An arginine on a helix of the target, a MucR family transcriptional regulator from Methylobacterium, sat in a clasp of two aspartates and three backbone groups from the starting antibody Fv. Nothing here was measured in a lab: the structures were predicted, and each effect was judged from the computed interface.

Target sequence: MDDQTASSQIDFVGLTAELVSAYIANNSIPASELPALMANVHAAIKGLTGTPSPETAKPEKATPAQIRKSITPDALISFEDGRLYKTLRRHLRLRGLSPEAYREKWGLPFDYPMTVDFR

Starting Fv: VH: QVQLQQSGPRLVRPSQTLSLTCAISGDSVSTSAVAWSWIRQSPSRGLEWLGRTTYYYRWINDYAVSVKSRITVNPDTSRNQFTLQLNSVTPEDTALYYCARDLGNTPDTSDTLEYWGQGTLVTVSS VL: QSALTQPASVSGSPGQSITISCTGTSSSDLGNTFVSWYQQHPDKAPKVLLYENSERPSGVSSRFSGSKSGNTASLTISGLQAEDQADYHCSSEGNSNDLVFGGGTKLTVL

Co-folded model of the target and the binder:
């Protein structure tokens, strides 16, 4: 069985850490936002290989039960991060998704809400 | 408290580039998730949002379809300001221009313009 | 041409209540957006009156209230006062990662 070494397999985690470290040396970000930066850089580096990642090639679509559960009286639960939002539009915009792309990605109804309606 | 101070020329010739600057005090242009917008106002079109720049792990720019081919909004972190560049202007670009900061600094807030600059009337004519 | 439709003008007498409507066009869906309202006095920048359909920022009188039903948002000003004479603008999040404004409504206090 072949031994995996750094020279025979690209160390995406190591490259990501190196690039992010270089970036934050001259750019401020809140610590709470570092995980998203690391994930984005990691995905970008992997994309340069031209090979889609097997575990992220296609997320499973949301089930009808998950869709219903994601809509609460006071918030929407994002399928992107599992967090609560009063409006998804800003959250999705900051992730580079349109409402339509988000609905398509997760198999949501065309009328899936982008905002909670409260007064 | 956040304050926005605008500067730039008030007369621009047709076909040239309109450039305006918005200096920020009381906040940073790179505050995470905060959007910095340009808006203009004219009697014929009312208020018209033009575009914004937002820092969220990277710089994200959004532009109104009506000006998308001609507009650039640039942050300048070293001077704590952001700029509007509108290329190939015509007399129809004559308007009162505002810069603005949105209401919140997290992804779960609305895109509402809470802080506004003083306004800069720009005339485009020969 | 505005993405949101507002009446060009409304008027009322002191003490009365008035309502300004904001209706989405084919390029907007107010039922699925947050609406903001701005007050603008002559020669001044707009000021936020309401955000998230009906929330008032600190310092905004409870005489200003908002609602949204279907594709129409409403700003209601109760107990009308002379200083309420101004232009009123609605705005919403657009479908192309943009912000859109109504054409504005001039309120005259008689």

That arginine was R90. Beside it, R93 faced mainly VH, and R89 faced VL. Antibody residues are marked VH or VL, and unmarked residues belong to the target. Numbering is sequential along each chain and follows no antibody scheme.

## VH 32 and 58

The first mutant combined S to G at VH position 32 with R to P at VH position 58, and was predicted to weaken binding relative to the starting design. VH S32, in CDR-H1, had rested against P30 and hydrogen-bonded to E33, while VH R58, in CDR-H2, only grazed L94 and G96. The mutant could not be placed reliably. Lost serine contacts or altered loop shapes could have been responsible, and the start remained the incumbent.

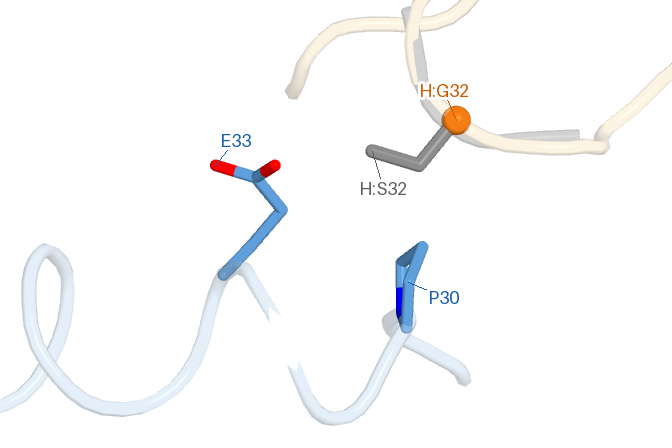
S to G at VH position 32 near P30 and E33, with the old side chain gray, the new orange and target residues blue. Throughout, dashed lines are the polar contacts of just the one model drawn; only those that persist from model to model count as bonds in the text.

## VL 33

T to Q at VL position 33 left predicted binding essentially unchanged. Both side chains lay against R89 from CDR-L1, and a new contact between VH D108 and K86 brought no evident benefit. The threonine stayed.

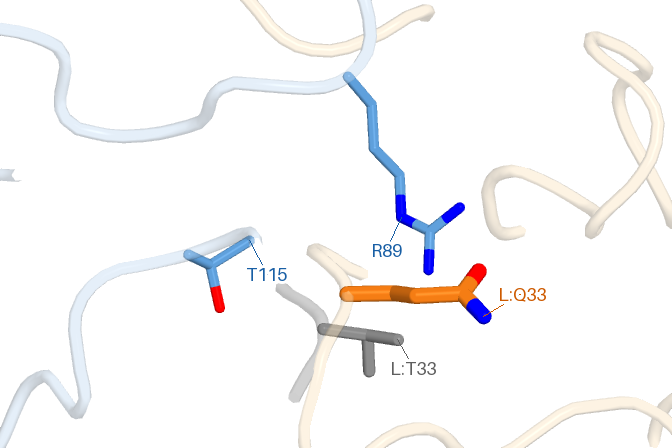
T to Q at VL position 33, with R89 and T115.

## VH 35

A to S at VH position 35 made no appreciable difference to predicted binding. The CDR-H1 alanine had just brushed R90, whereas serine hydrogen-bonded to R93. A neutral hydrogen bond apparently added little here, and the mutation was dropped.

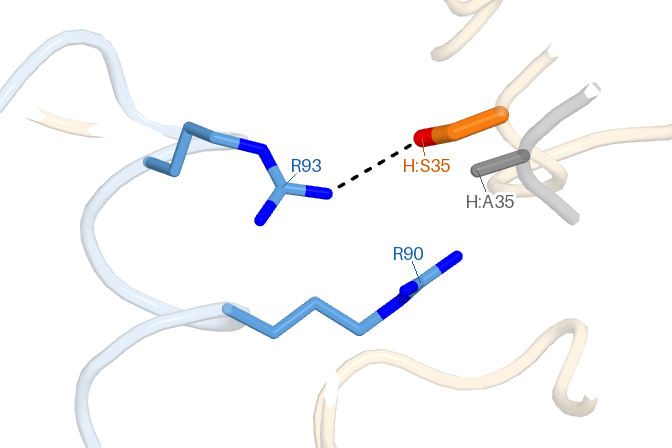
A to S at VH position 35, with R90 and R93.

## VH 105 and VL 93

Together, N to E at VH position 105 and E to D at VL position 93 were predicted to strengthen binding. In CDR-H3, VH N105 had scarcely reached R90, and the glutamate found no lasting partner. In CDR-L3, VL D93 leaned on R89 as its predecessor had. These contacts did not explain the gain, and neither mutation was tested alone. Both passed into the new incumbent.

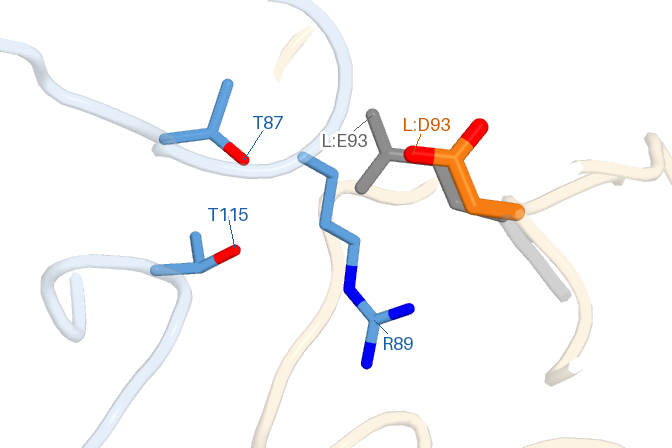
E to D at VL position 93, with T87, R89 and T115.

## VH 52 and 108

Pairing R to E at VH position 52 with D to T at VH position 108 was predicted to weaken binding greatly. VH R52, in CDR-H2, had lain against R93 despite their shared positive charge. VH D108, in CDR-H3, had touched Y85 and hydrogen-bonded to the K86 backbone. No dependable pose emerged to show which mutation did the harm, and the incumbent stood.

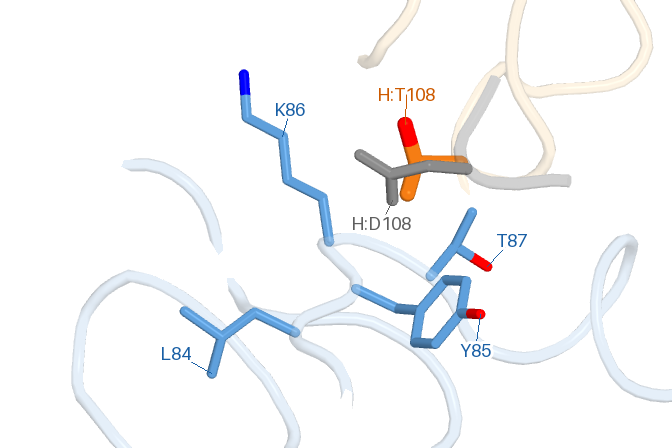
D to T at VH position 108, overlaid on the earlier pose, with L84, Y85, K86 and T87.

## VH 108 alone

By itself, D to T at VH position 108 left predicted binding about level and was not kept. Threonine preserved the Y85 contact, although the bond to K86 disappeared, as did a backbone bond between VH P107 and H91. This pointed to the charge reversal at VH 52 as the likely cause of the previous loss. Arginines can stack when nearby acids balance their charge, so the apparent repulsion may have been a useful contact.

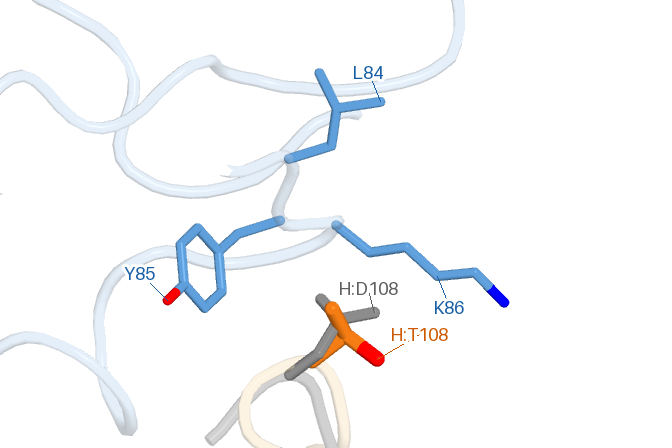
D to T at VH position 108, overlaid on the new pose, with L84, Y85 and K86.

## VH 56

Y to I at VH position 56 was predicted to weaken binding sharply. The CDR-H2 tyrosine had nestled against L94, and the mutant gave no trustworthy pose. Isoleucine is hydrophobic too, but probably lacked the ring's reach and shape. Tyrosine was retained.

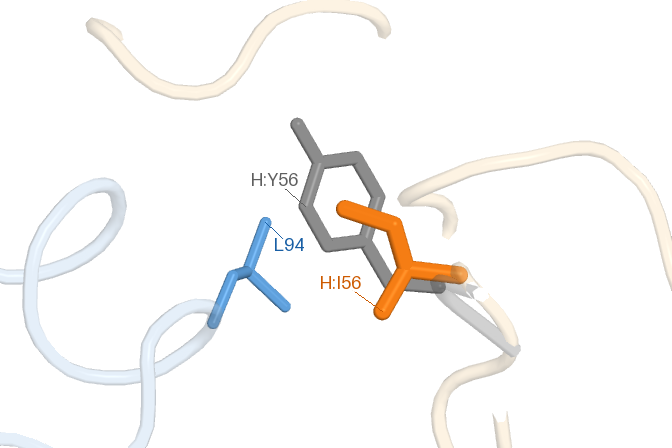
Y to I at VH position 56, overlaid on the earlier pose, with L94.

## VL 93

D to I at VL position 93 was predicted to weaken binding and was discarded. The aspartate had sat against R89, while the mutant's placement was uncertain. Even without a salt bridge, an acid plausibly suited this positive neighborhood better than a hydrocarbon did.

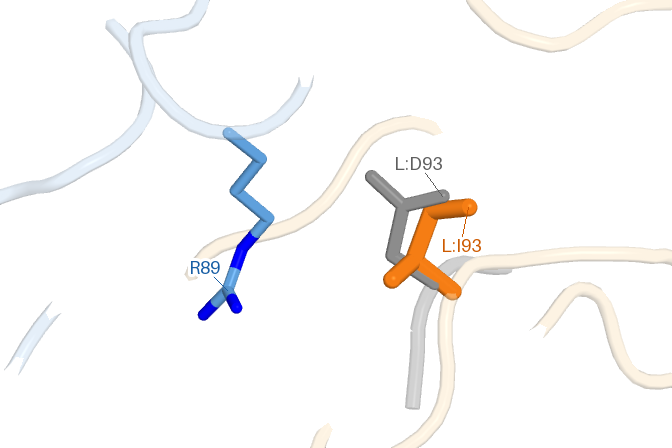
D to I at VL position 93, beside R89.

## VH 35 again

Predicted binding held steady with A to N at VH position 35. Like serine, asparagine hydrogen-bonded to R93, but VH D111 lost its salt bridge to that arginine and the VL G94 backbone released R89. Gains and losses may have cancelled, and alanine remained.

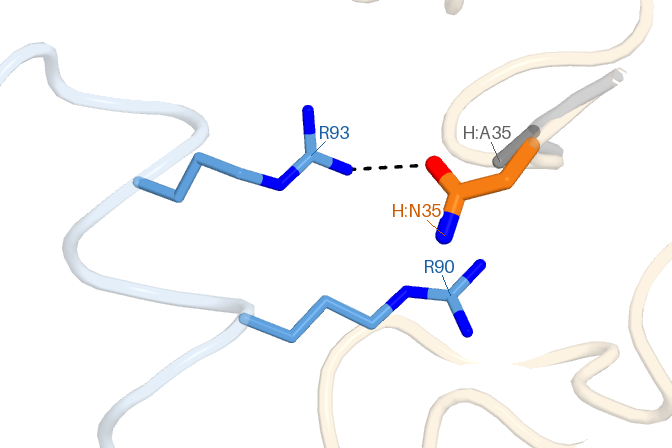
A to N at VH position 35, overlaid on the new pose, with R90 and R93.

## VL 93 again

The mutant with D to S at VL position 93 was predicted to bind more weakly. No reliable pose showed what became of the R89 contact. Since both a small polar residue and a hydrophobic one fell short, charge seemed the likeliest asset of the aspartate, which stayed.

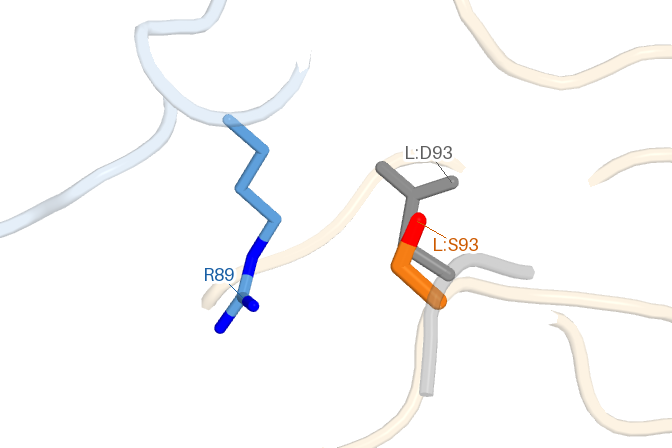
D to S at VL position 93, beside R89.

## VL 33 again

Retried on the current incumbent, T to Q at VL position 33 was again neutral for predicted binding. This time glutamine hydrogen-bonded to R89, but the VL N32 backbone lost its own bond to that residue. The trade looked even and was not carried forward.

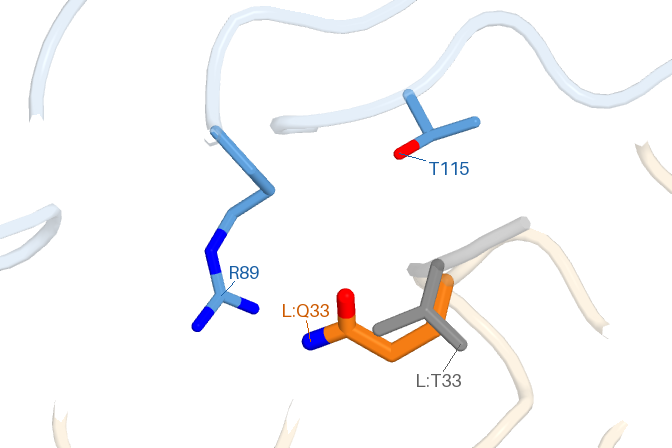
T to Q at VL position 33, with R89 and T115.

## VH 56 and 58

Y to W at VH position 56, with R to S at VH position 58, was predicted to weaken binding severely. The original residues had met L94, the arginine only faintly, and the mutant's binding mode was unresolved. Tryptophan may have been too bulky, though losing the arginine could also have mattered. Neither mutation was kept.

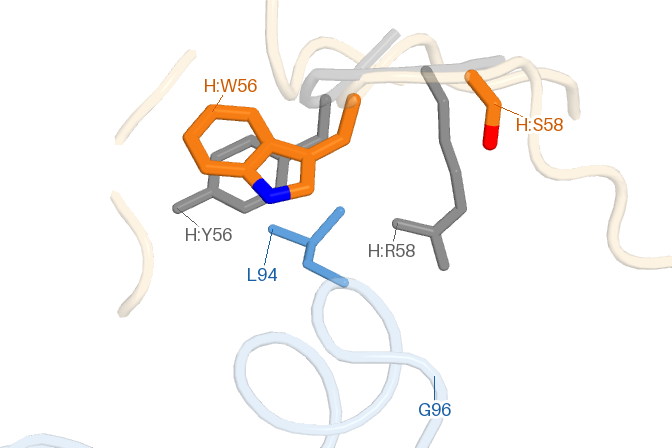
Y to W at VH position 56 and R to S at VH position 58, with L94 and G96.

## VH 58 and VL 32

Combining R to L at VH position 58 with N to D at VL position 32 hardly moved predicted binding, so the incumbent held. Leucine gave up the arginine's glancing contacts with L94 and G96. In CDR-L1, aspartate kept the asparagine's contacts and added salt bridges to R89 and R103. Either those bridges were worth little or the two mutations offset each other.

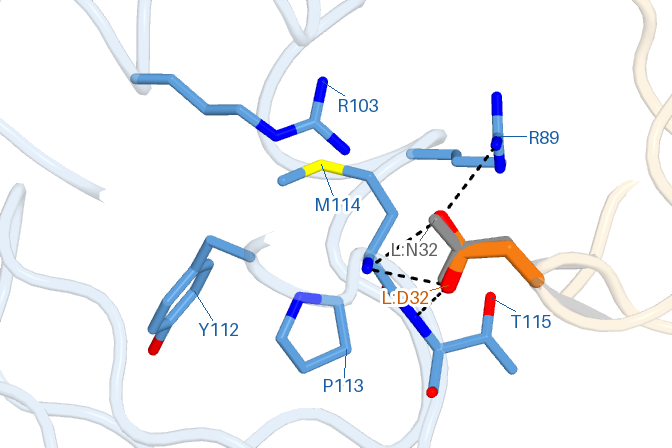
N to D at VL position 32, overlaid on the new pose, with R89, R103 and Y112 through T115.

## VL 32 alone

On its own, N to D at VL position 32 was predicted to strengthen binding, and this mutant became the incumbent. Nearly identical in shape to asparagine, aspartate still fitted against P113 and M114 and hydrogen-bonded to the backbone of M114 and T115, while its own backbone bonded to R89 and T115. The added salt bridges to R89 and R103 probably outweighed the loss of the VH D108 bond to K86. By inference, leucine at VH 58 had masked this benefit, for reasons its sparse contacts left unclear.

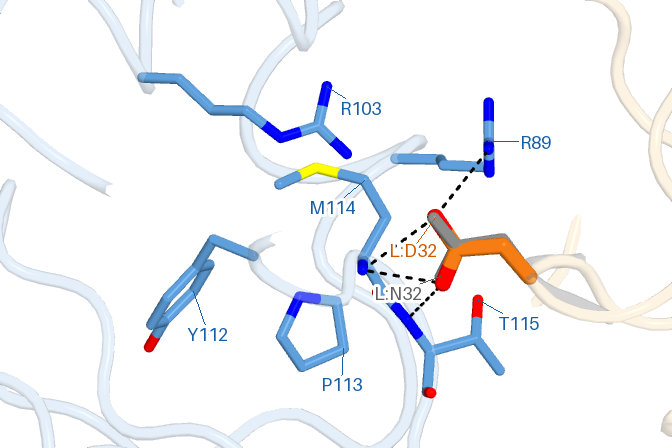
N to D at VL position 32, overlaid on the new pose, with R89, R103, P113, M114 and T115.

## VL 32 again

D to E at VL position 32 was predicted to weaken binding. Glutamate retained hydrogen bonds to M114 and T115 but lost both salt bridges and the close fit against P113 and M114. One extra methylene apparently put the same charge out of position, so aspartate stayed.

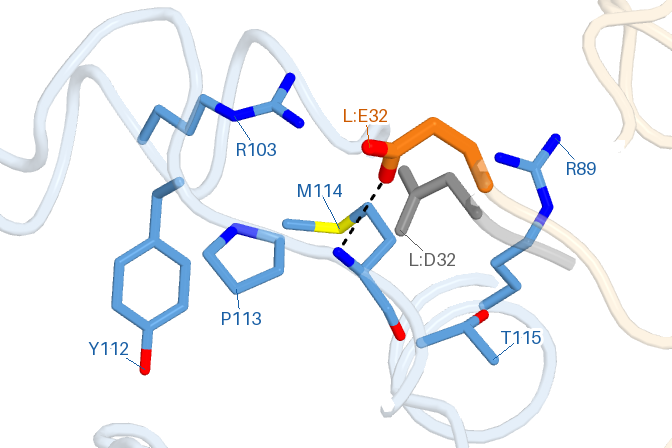
D to E at VL position 32, with R89, R103 and Y112 through T115.

## Back to VH 35

A to D at VH position 35 was predicted to strengthen binding and was adopted. Where alanine had only skimmed R90, aspartate formed salt bridges to both R90 and R93. VH P107 also gained a contact with Y85. Because serine and the similarly sized asparagine had made no difference on earlier incumbents, charge was the likely reason.

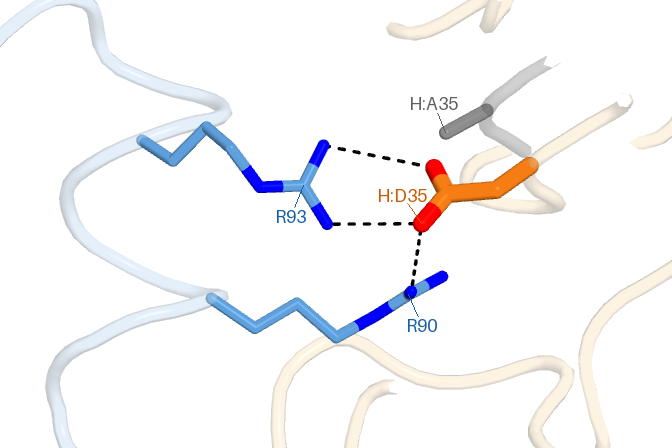
A to D at VH position 35, with R90 and R93.

## What the target wanted

This last incumbent was the best design, carrying VH D35, VH E105, VL D32 and VL D93. It was predicted to bind far more strongly than the start, with moderate confidence in the modelled interface.

Final Fv: VH: QVQLQQSGPRLVRPSQTLSLTCAISGDSVSTSAVDWSWIRQSPSRGLEWLGRTTYYYRWINDYAVSVKSRITVNPDTSRNQFTLQLNSVTPEDTALYYCARDLGETPDTSDTLEYWGQGTLVTVSS VL: QSALTQPASVSGSPGQSITISCTGTSSSDLGDTFVSWYQQHPDKAPKVLLYENSERPSGVSSRFSGSKSGNTASLTISGLQAEDQADYHCSSDGNSNDLVFGGGTKLTVL

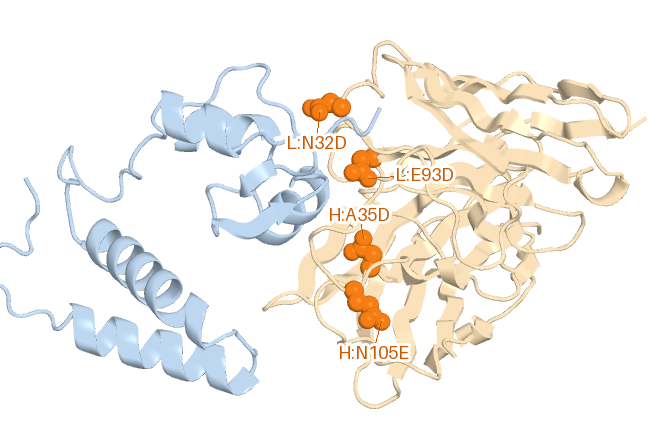
The whole final complex, with the target pale blue, the binder pale orange and side chains that differ from the start as orange spheres.

The predictions favored short acidic side chains placed closely around the target's arginines. VH D35, D102 and D111 held R90, VH D35, D62 and D111 held R93, and VL D32 bridged R89 and R103, with VL D93 beside R89. VL E52 paired with K86. Around these charges, VH Y56 and I60 covered L94, VH P107 and D108 met Y85, and VL F34 lay across K86, T87, T115 and F118, though most of these positions were never varied.

Extra neutral hydrogen bonds at VH 35 or VL 33 earned no predicted gain. The predictions argued against lengthening the acid at VL 32, removing it at VL 93, replacing the tyrosine at VH 56 and, less directly, disturbing VH R58. They also cautioned against adding acids indiscriminately: VH 52 appeared to prefer arginine to glutamate, even directly beside R93.